# Tuning a nanobody against a Pseudomonas plasmid stabilization protein

The target is a plasmid stabilization system family protein from Pseudomonas, or possibly one domain of it. The binding site spans a strand and neighboring helices, where hydrophobic side chains sit among many acidic ones.

Target sequence: MPQIELSEKADSDLEAIHEHYAGLMGHQRADEVVSTILESIEQLATFTGMGRPSQAPDVRELVLTRYPFLVSYVVRSQVVFIVRVLHERNERLNTPKIPDQFS

Starting nanobody: EVQLLESGGGLVQPGGSLRLSCAASGFRFIGSFDSWVRQAPGKGPEWVSGIISYNGKTYYADSVKGRFTISRDNSKNTLYLQMNSLRAEDTAVYYCARERVFRSSDSRDYRGQGTLVTVSS

Folding the sequences together gives this model.
């Protein structure tokens, strides 16, 4: 079963998401949002194909249904590498540039 | 900087109960595996229990299953170990530990200074 690794950017993305929701709705809600994302990421170790292909080669996207986030990832033989966790409207396509804020 | 501080240890009679706490400060590991590890005098460390932060799944060593309960209060960033039906063999220094569930470039593990539990009549 492949291991899951977070890129530095994906790790920072999760921290930024948590900070954003903690400021808006308090820590309990922020914990709930990030926990949902992490549970979805955990499933990728078992179901590496559950995300859809992206426009970028070899990169797949897991679209979360409860919250508007995309998890972009790459599957290698023994690793699912999480590239980014972004708000759906911020970086859904093939451009690597990061939006300047979450709202 | 992350710091873990255990408390709640003490002297208790066999059959008694104690509740250990581990307060974390510095920053929050959202995807953490939090554990209790104990070390009896003259012995190596023994893993006792663990909990995954984001789904609450709990794990127990066979030696404590049914007697100990691990829990976590996310609002206080605090880990607990409820120890019931204590036995002399539970005497040890208890440490809490926190590590990331998923590997990343910053995979630092954290461990507190420990709290002593003595079970003696």
């Amino acid at each position: 079963m492949p291991q899951i690794e977070l890129s530095e950017k994906a790790d920072s993305d999760l921290e930024a998401i948590h900070e954003h929701y903690a400021g808006l709705m308090g820590h309990q809600r922020a914990d709930e949002v990030v926990s949902t994302i992490l549970e979805s990421i955990e499933q990728l170790a078992t179901f590496t194909g559950m995300g859809r292909p992206s426009q970028a080669p070899d990169v797949r996207e897991l679209v979360l249904t409860r919250y508007p986030f995309l998890v972009s990832y790459v599957v290698r033989s023994q690793v699912v590498f999480i590239v980014r966790v972004l708000h759906e409207r911020n970086e859904r396509l093939n451009t690597p540039k990061i939006p300047d804020q979450f709202s | 900087e992350v710091q873990l501080l255990e408390s709640g240890g003490g002297l208790v009679q066999p059959g008694g109960s104690l509740r250990l706490s581990c307060a974390a400060s510095g920053f929050r590991f959202i995807g953490s595996f939090d554990s209790w590890v104990r070390q009896a005098p003259g012995k190596g460390p023994e893993w006792v229990s663990g909990i995954i932060s984001y789904n609450g799944k709990t794990y127990y060593a066979d030696s404590v299953k049914g007697r100990f309960t691990i829990s976590r209060d996310n609002s206080k960033n605090t880990l607990y170990l409820q120890m019931n039906s204590l036995r002399a063999e539970d005497t040890a220094v208890y440490y809490c530990a926190r590590e990331r569930v998923f590997r990343s470039s910053d995979s630092r593990d954290y461990r507190g200074q420990g709290t002593l539990v003595t079970v003696s009549s």

All structures and outcomes here come from computation, and none has been measured in the lab. Each mutant is built on and compared with the incumbent, the best design so far. Numbering runs sequentially along each chain, not by an antibody scheme, and CDR1 to CDR3 are the nanobody's binding loops.

## p.Asp106Ser

Problem: Asp106 in CDR3 has no steady contact with the target. What does serine do here?

Solution: Computed binding goes up, and this mutant becomes the incumbent. Ser106 grazes target Glu8 and Asp11, so removing a negative charge may ease repulsion. Elsewhere, binder Arg28, Arg100 and Ser104 gain contacts with target His27, Glu15 and Asp11, respectively, while binder Arg103 loses a backbone hydrogen bond to target Ile4.

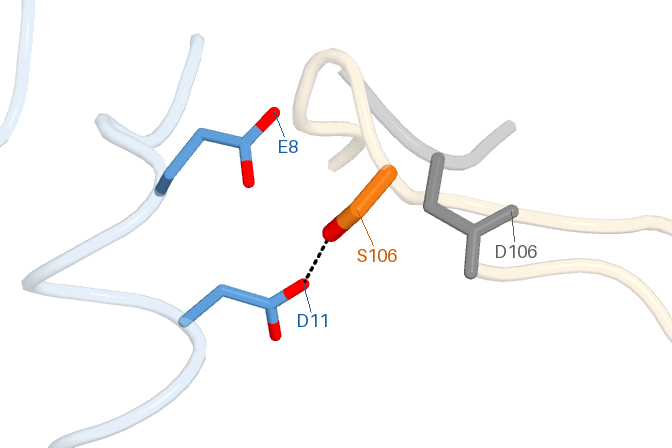
p.Asp106Ser, with the old side chain in gray, the new one in orange, and target Glu8 and Asp11 in blue. Dashes in these pictures mark polar contacts in a single prediction; the text goes by what most predictions agree on, which may be fewer bonds.

## p.Arg28Ser and p.Ser107Met

Problem: Arg28 in CDR1 rests against target His18 and His27 and forms a salt bridge with Asp31. Ser107 in CDR3 brushes target Asp11. What if they become serine and methionine?

Solution: Computed binding goes down sharply, with no reliable pose. Losing the salt bridge is a plausible cause, but the two mutations cannot be separated.

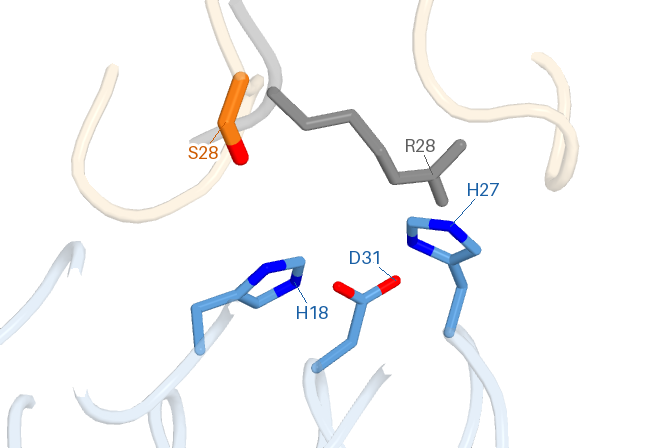
p.Arg28Ser beside target His18, His27 and Asp31.

## p.Phe102Val

Problem: Phe102 in CDR3 nestles among target Ile4, Leu6, Leu38, Ile41 and Glu42. How does valine compare?

Solution: Computed binding goes far down, and the nanobody cannot be placed with confidence. Valine is hydrophobic too, but probably too small to span this patch between strand and helix.

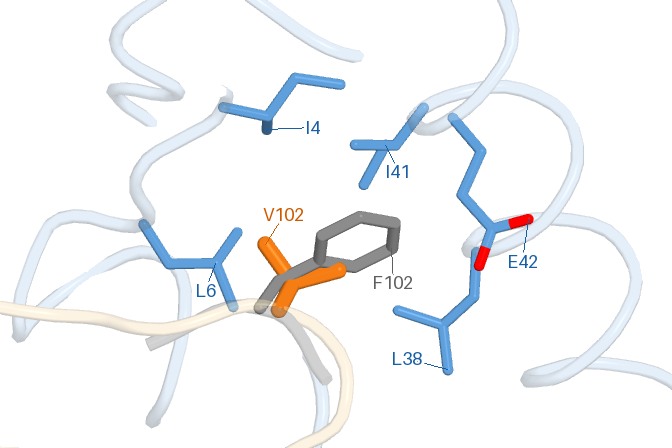
p.Phe102Val among target Ile4, Leu6, Leu38, Ile41 and Glu42.

## p.Tyr54Val

Problem: Tyr54 in CDR2 lies against target Ser35, Leu38, Glu39 and Glu42, hydrogen bonding to the last. What happens with valine?

Solution: Computed binding goes down steeply, leaving the pose uncertain. Valine lacks both the broad ring and the hydroxyl, which likely costs packing and the hydrogen bond together.

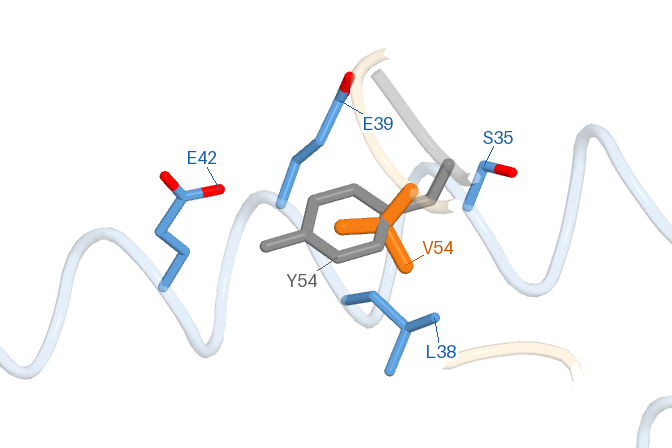
p.Tyr54Val laid onto the incumbent's pose, with target Ser35, Leu38, Glu39 and Glu42.

## p.Ser107Asn

Problem: Binder Ser107 only skims target Asp11. What does the longer asparagine change?

Solution: It sends computed binding down. Asn107 finds no steady partner, binder Arg100 loses its salt bridge to target Glu15, and binder Ser104 lets go of target Leu6 and Asp11. Binder Arg103 gains bonds to target Gln3 and Glu5, suggesting that the loop shifts and makes a poor trade.

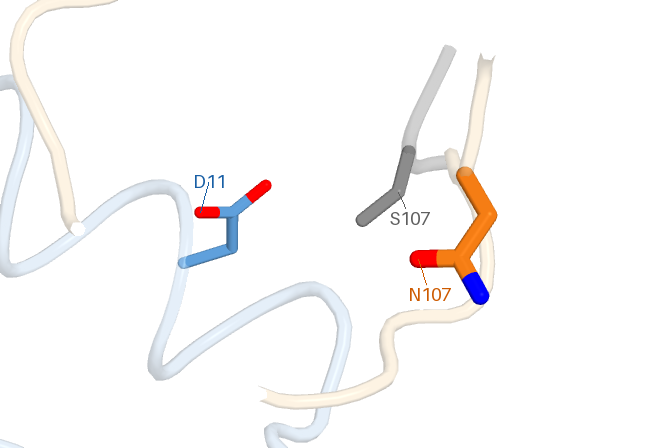
p.Ser107Asn near target Asp11.

## p.Ser104Phe

Problem: Ser104 in CDR3 touches target Leu6 and hydrogen bonds to Asp11. How does phenylalanine fare?

Solution: Computed binding goes down heavily, and no dependable pose emerges. The ring cannot replace the hydrogen bond and may be too bulky for the space.

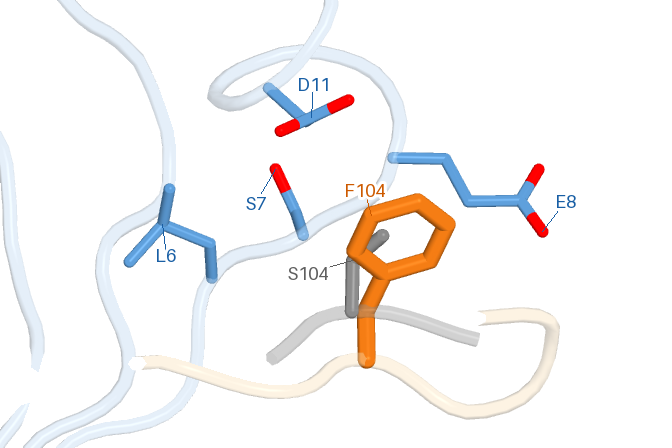
p.Ser104Phe with target Leu6, Ser7, Glu8 and Asp11.

## p.Ser105Pro

Problem: Ser105 in CDR3 hydrogen bonds to target Glu8. What follows from placing proline there?

Solution: Computed binding goes up, making this the new incumbent. Pro105 presses against Glu8 without the hydrogen bond. Proline restricts the backbone, so it may hold the loop in a suitable shape.

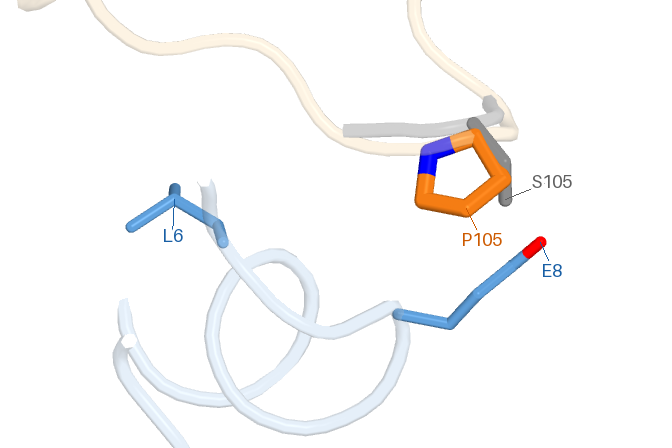
p.Ser105Pro beside target Leu6 and Glu8.

## p.Ile30Val and p.Phe102Val

Problem: Ile30 in CDR1 contacts target Asp31 and Val34, while binder Phe102 covers the hydrophobic patch. What if both become valine?

Solution: Computed binding goes far down, without a trustworthy pose. Since p.Phe102Val does this alone, it probably suffices here, and the effect of p.Ile30Val remains unknown.

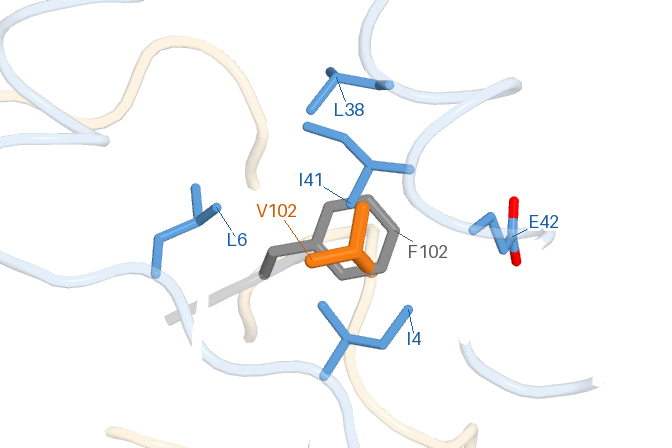
p.Phe102Val with target Ile4, Leu6, Leu38, Ile41 and Glu42.

## p.Ser106Gly

Problem: Binder Ser106 lightly touches target Glu8 and Asp11. What happens when glycine removes its side chain?

Solution: Computed binding goes down. Gly106 makes no steady contact, and its extra flexibility may also loosen the loop.

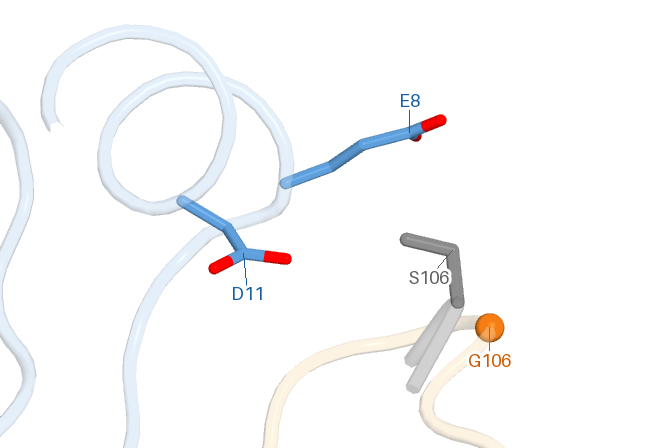
p.Ser106Gly near target Glu8 and Asp11.

## p.Arg100Leu

Problem: Arg100 in CDR3 forms salt bridges with target Asp11 and Glu15. How does leucine perform?

Solution: The swap takes computed binding a long way down. Leu100 has no stable contact, and binder Arg28 and Phe29 lose touch with target His27 and Leu14, respectively. This acidic stretch appears to need a positive partner, which may also help position CDR1.

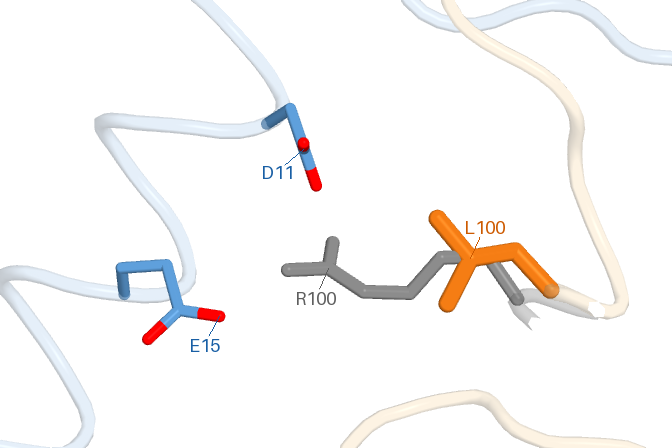
p.Arg100Leu with target Asp11 and Glu15.

## p.Phe27Asn

Problem: Phe27 in CDR1 leans on target Glu15 and Glu19. What does a small, polar asparagine do?

Solution: Computed binding holds about level, and the incumbent stays. Asn27 has no steady contact, suggesting that the ring contributes little against these charged side chains.

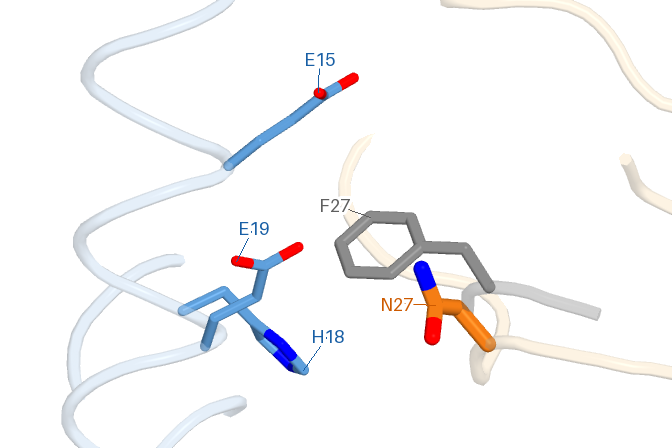
p.Phe27Asn alongside target Glu15, His18 and Glu19.

## p.Pro105Lys and p.Ser106His

Problem: Binder Pro105 rests on target Glu8, and binder Ser106 grazes target Glu8 and Asp11. What do lysine and histidine bring?

Solution: Together they drive computed binding sharply down. Lys105 hardly reaches Glu8, and His106 has no lasting contact. Loop shape may matter more here than added positive charge, though neither mutation is tested alone.

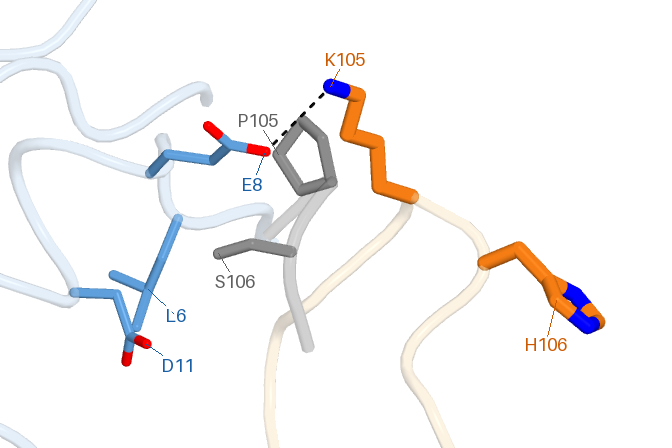
p.Pro105Lys and p.Ser106His with target Leu6, Glu8 and Asp11.

## p.Ile30Leu and p.Gly31Asn

Problem: In CDR1, Ile30 sits against target Asp31 and Val34, and Gly31 just brushes target Leu38. What if they become leucine and asparagine?

Solution: Computed binding goes up, and both mutations join the incumbent. Leu30 keeps the same partners, Asn31 packs against Leu38, and binder Ser106 gains a hydrogen bond to target Asp11. Fuller packing may explain the gain, but the credit belongs to the pair.

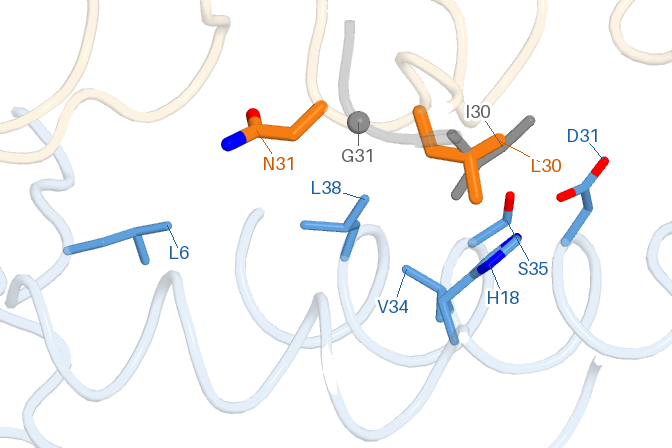
p.Ile30Leu and p.Gly31Asn with target residues including Asp31, Val34 and Leu38.

## p.Phe102Gly

Problem: Binder Phe102 contacts target Ile4, Leu6, Leu38, Ile41 and Glu42. What is the effect of glycine?

Solution: Computed binding goes down greatly, with no convincing pose. As with valine, the hydrophobic patch is probably left unfilled.

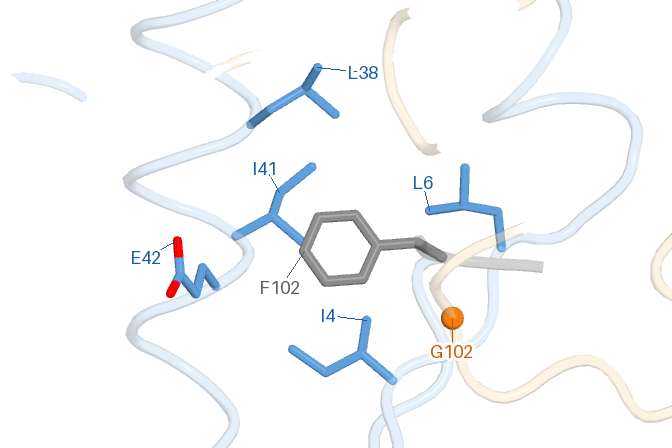
p.Phe102Gly laid onto the incumbent's pose, with target Ile4, Leu6, Leu38, Ile41 and Glu42.

## p.Tyr54Glu and p.Asn55Asp

Problem: Binder Tyr54 lies along the target helix from Ser35 to Glu42, and its CDR2 neighbor Asn55 skims target Glu39 and Glu42. How do two acidic replacements fare?

Solution: Computed binding goes far down, and the pose is unresolved. The pair removes the ring and adds negative charge near target glutamates, and either could be responsible.

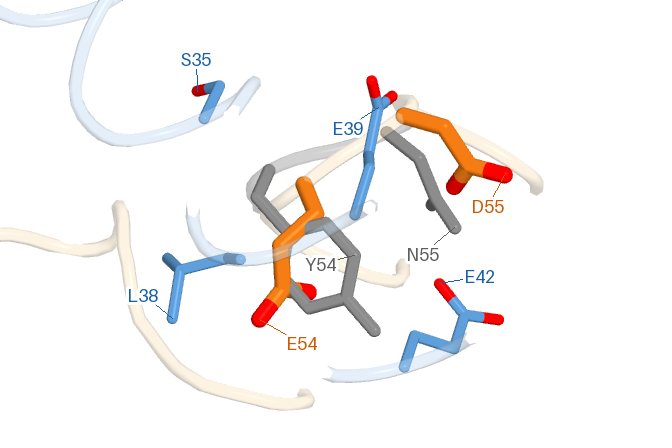
p.Tyr54Glu and p.Asn55Asp laid onto the incumbent's pose, with target Ser35, Leu38, Glu39 and Glu42.

## p.Tyr54Lys

Problem: Binder Tyr54 touches target Glu39 and Glu42 as well as Ser35 and Leu38. What about a positively charged lysine?

Solution: Here too, computed binding goes down steeply and no reliable pose appears. Complementary charge apparently cannot replace the ring's packing and its well-placed hydroxyl.

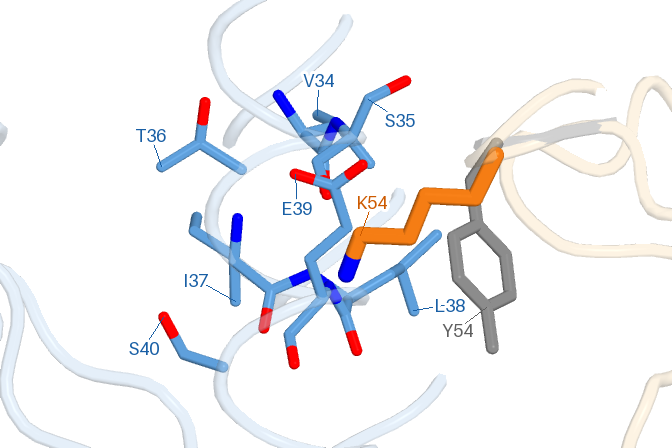
p.Tyr54Lys laid onto the incumbent's pose, with target residues Val34 through Ser40.

## What this target wants

The best design carries p.Ile30Leu, p.Gly31Asn, p.Ser105Pro and p.Asp106Ser. Its computed binding is far above that of the start, and its interface is predicted with moderate confidence.

Final nanobody: EVQLLESGGGLVQPGGSLRLSCAASGFRFLNSFDSWVRQAPGKGPEWVSGIISYNGKTYYADSVKGRFTISRDNSKNTLYLQMNSLRAEDTAVYYCARERVFRSPSSRDYRGQGTLVTVSS

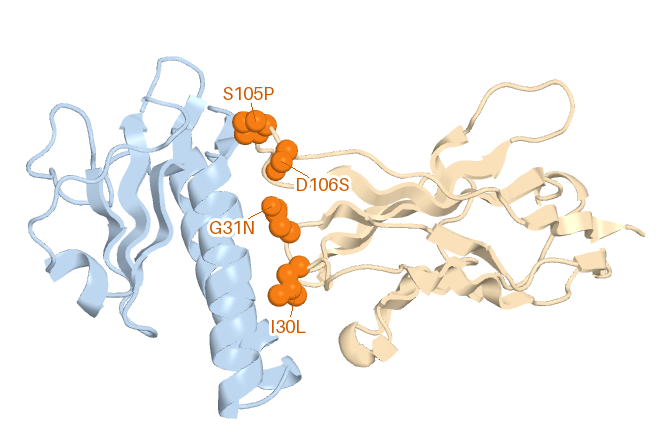
The final complex, with the target in pale blue, the nanobody in pale orange, and side chains that differ from the start as orange spheres.

The predictions favor two aromatic anchors on the binder: Phe102 on the hydrophobic patch, and Tyr54 along the helix, hydrogen bonded to target Glu42. They also favor a positive Arg100 and a small, polar Ser104, both facing target Asp11. Binder Arg28 opposite target Asp31 may matter too, although that evidence comes from a double mutant.

Around these anchors, the preferred binder has proline at 105, serines at 106 and 107, and Leu30 paired with Asn31, while position 27 tolerates asparagine. The predictions argue against shrinking the aromatic anchors, replacing Tyr54 with a charged residue, putting bulk at 104, or leaving an acid at 106 beside the target's own.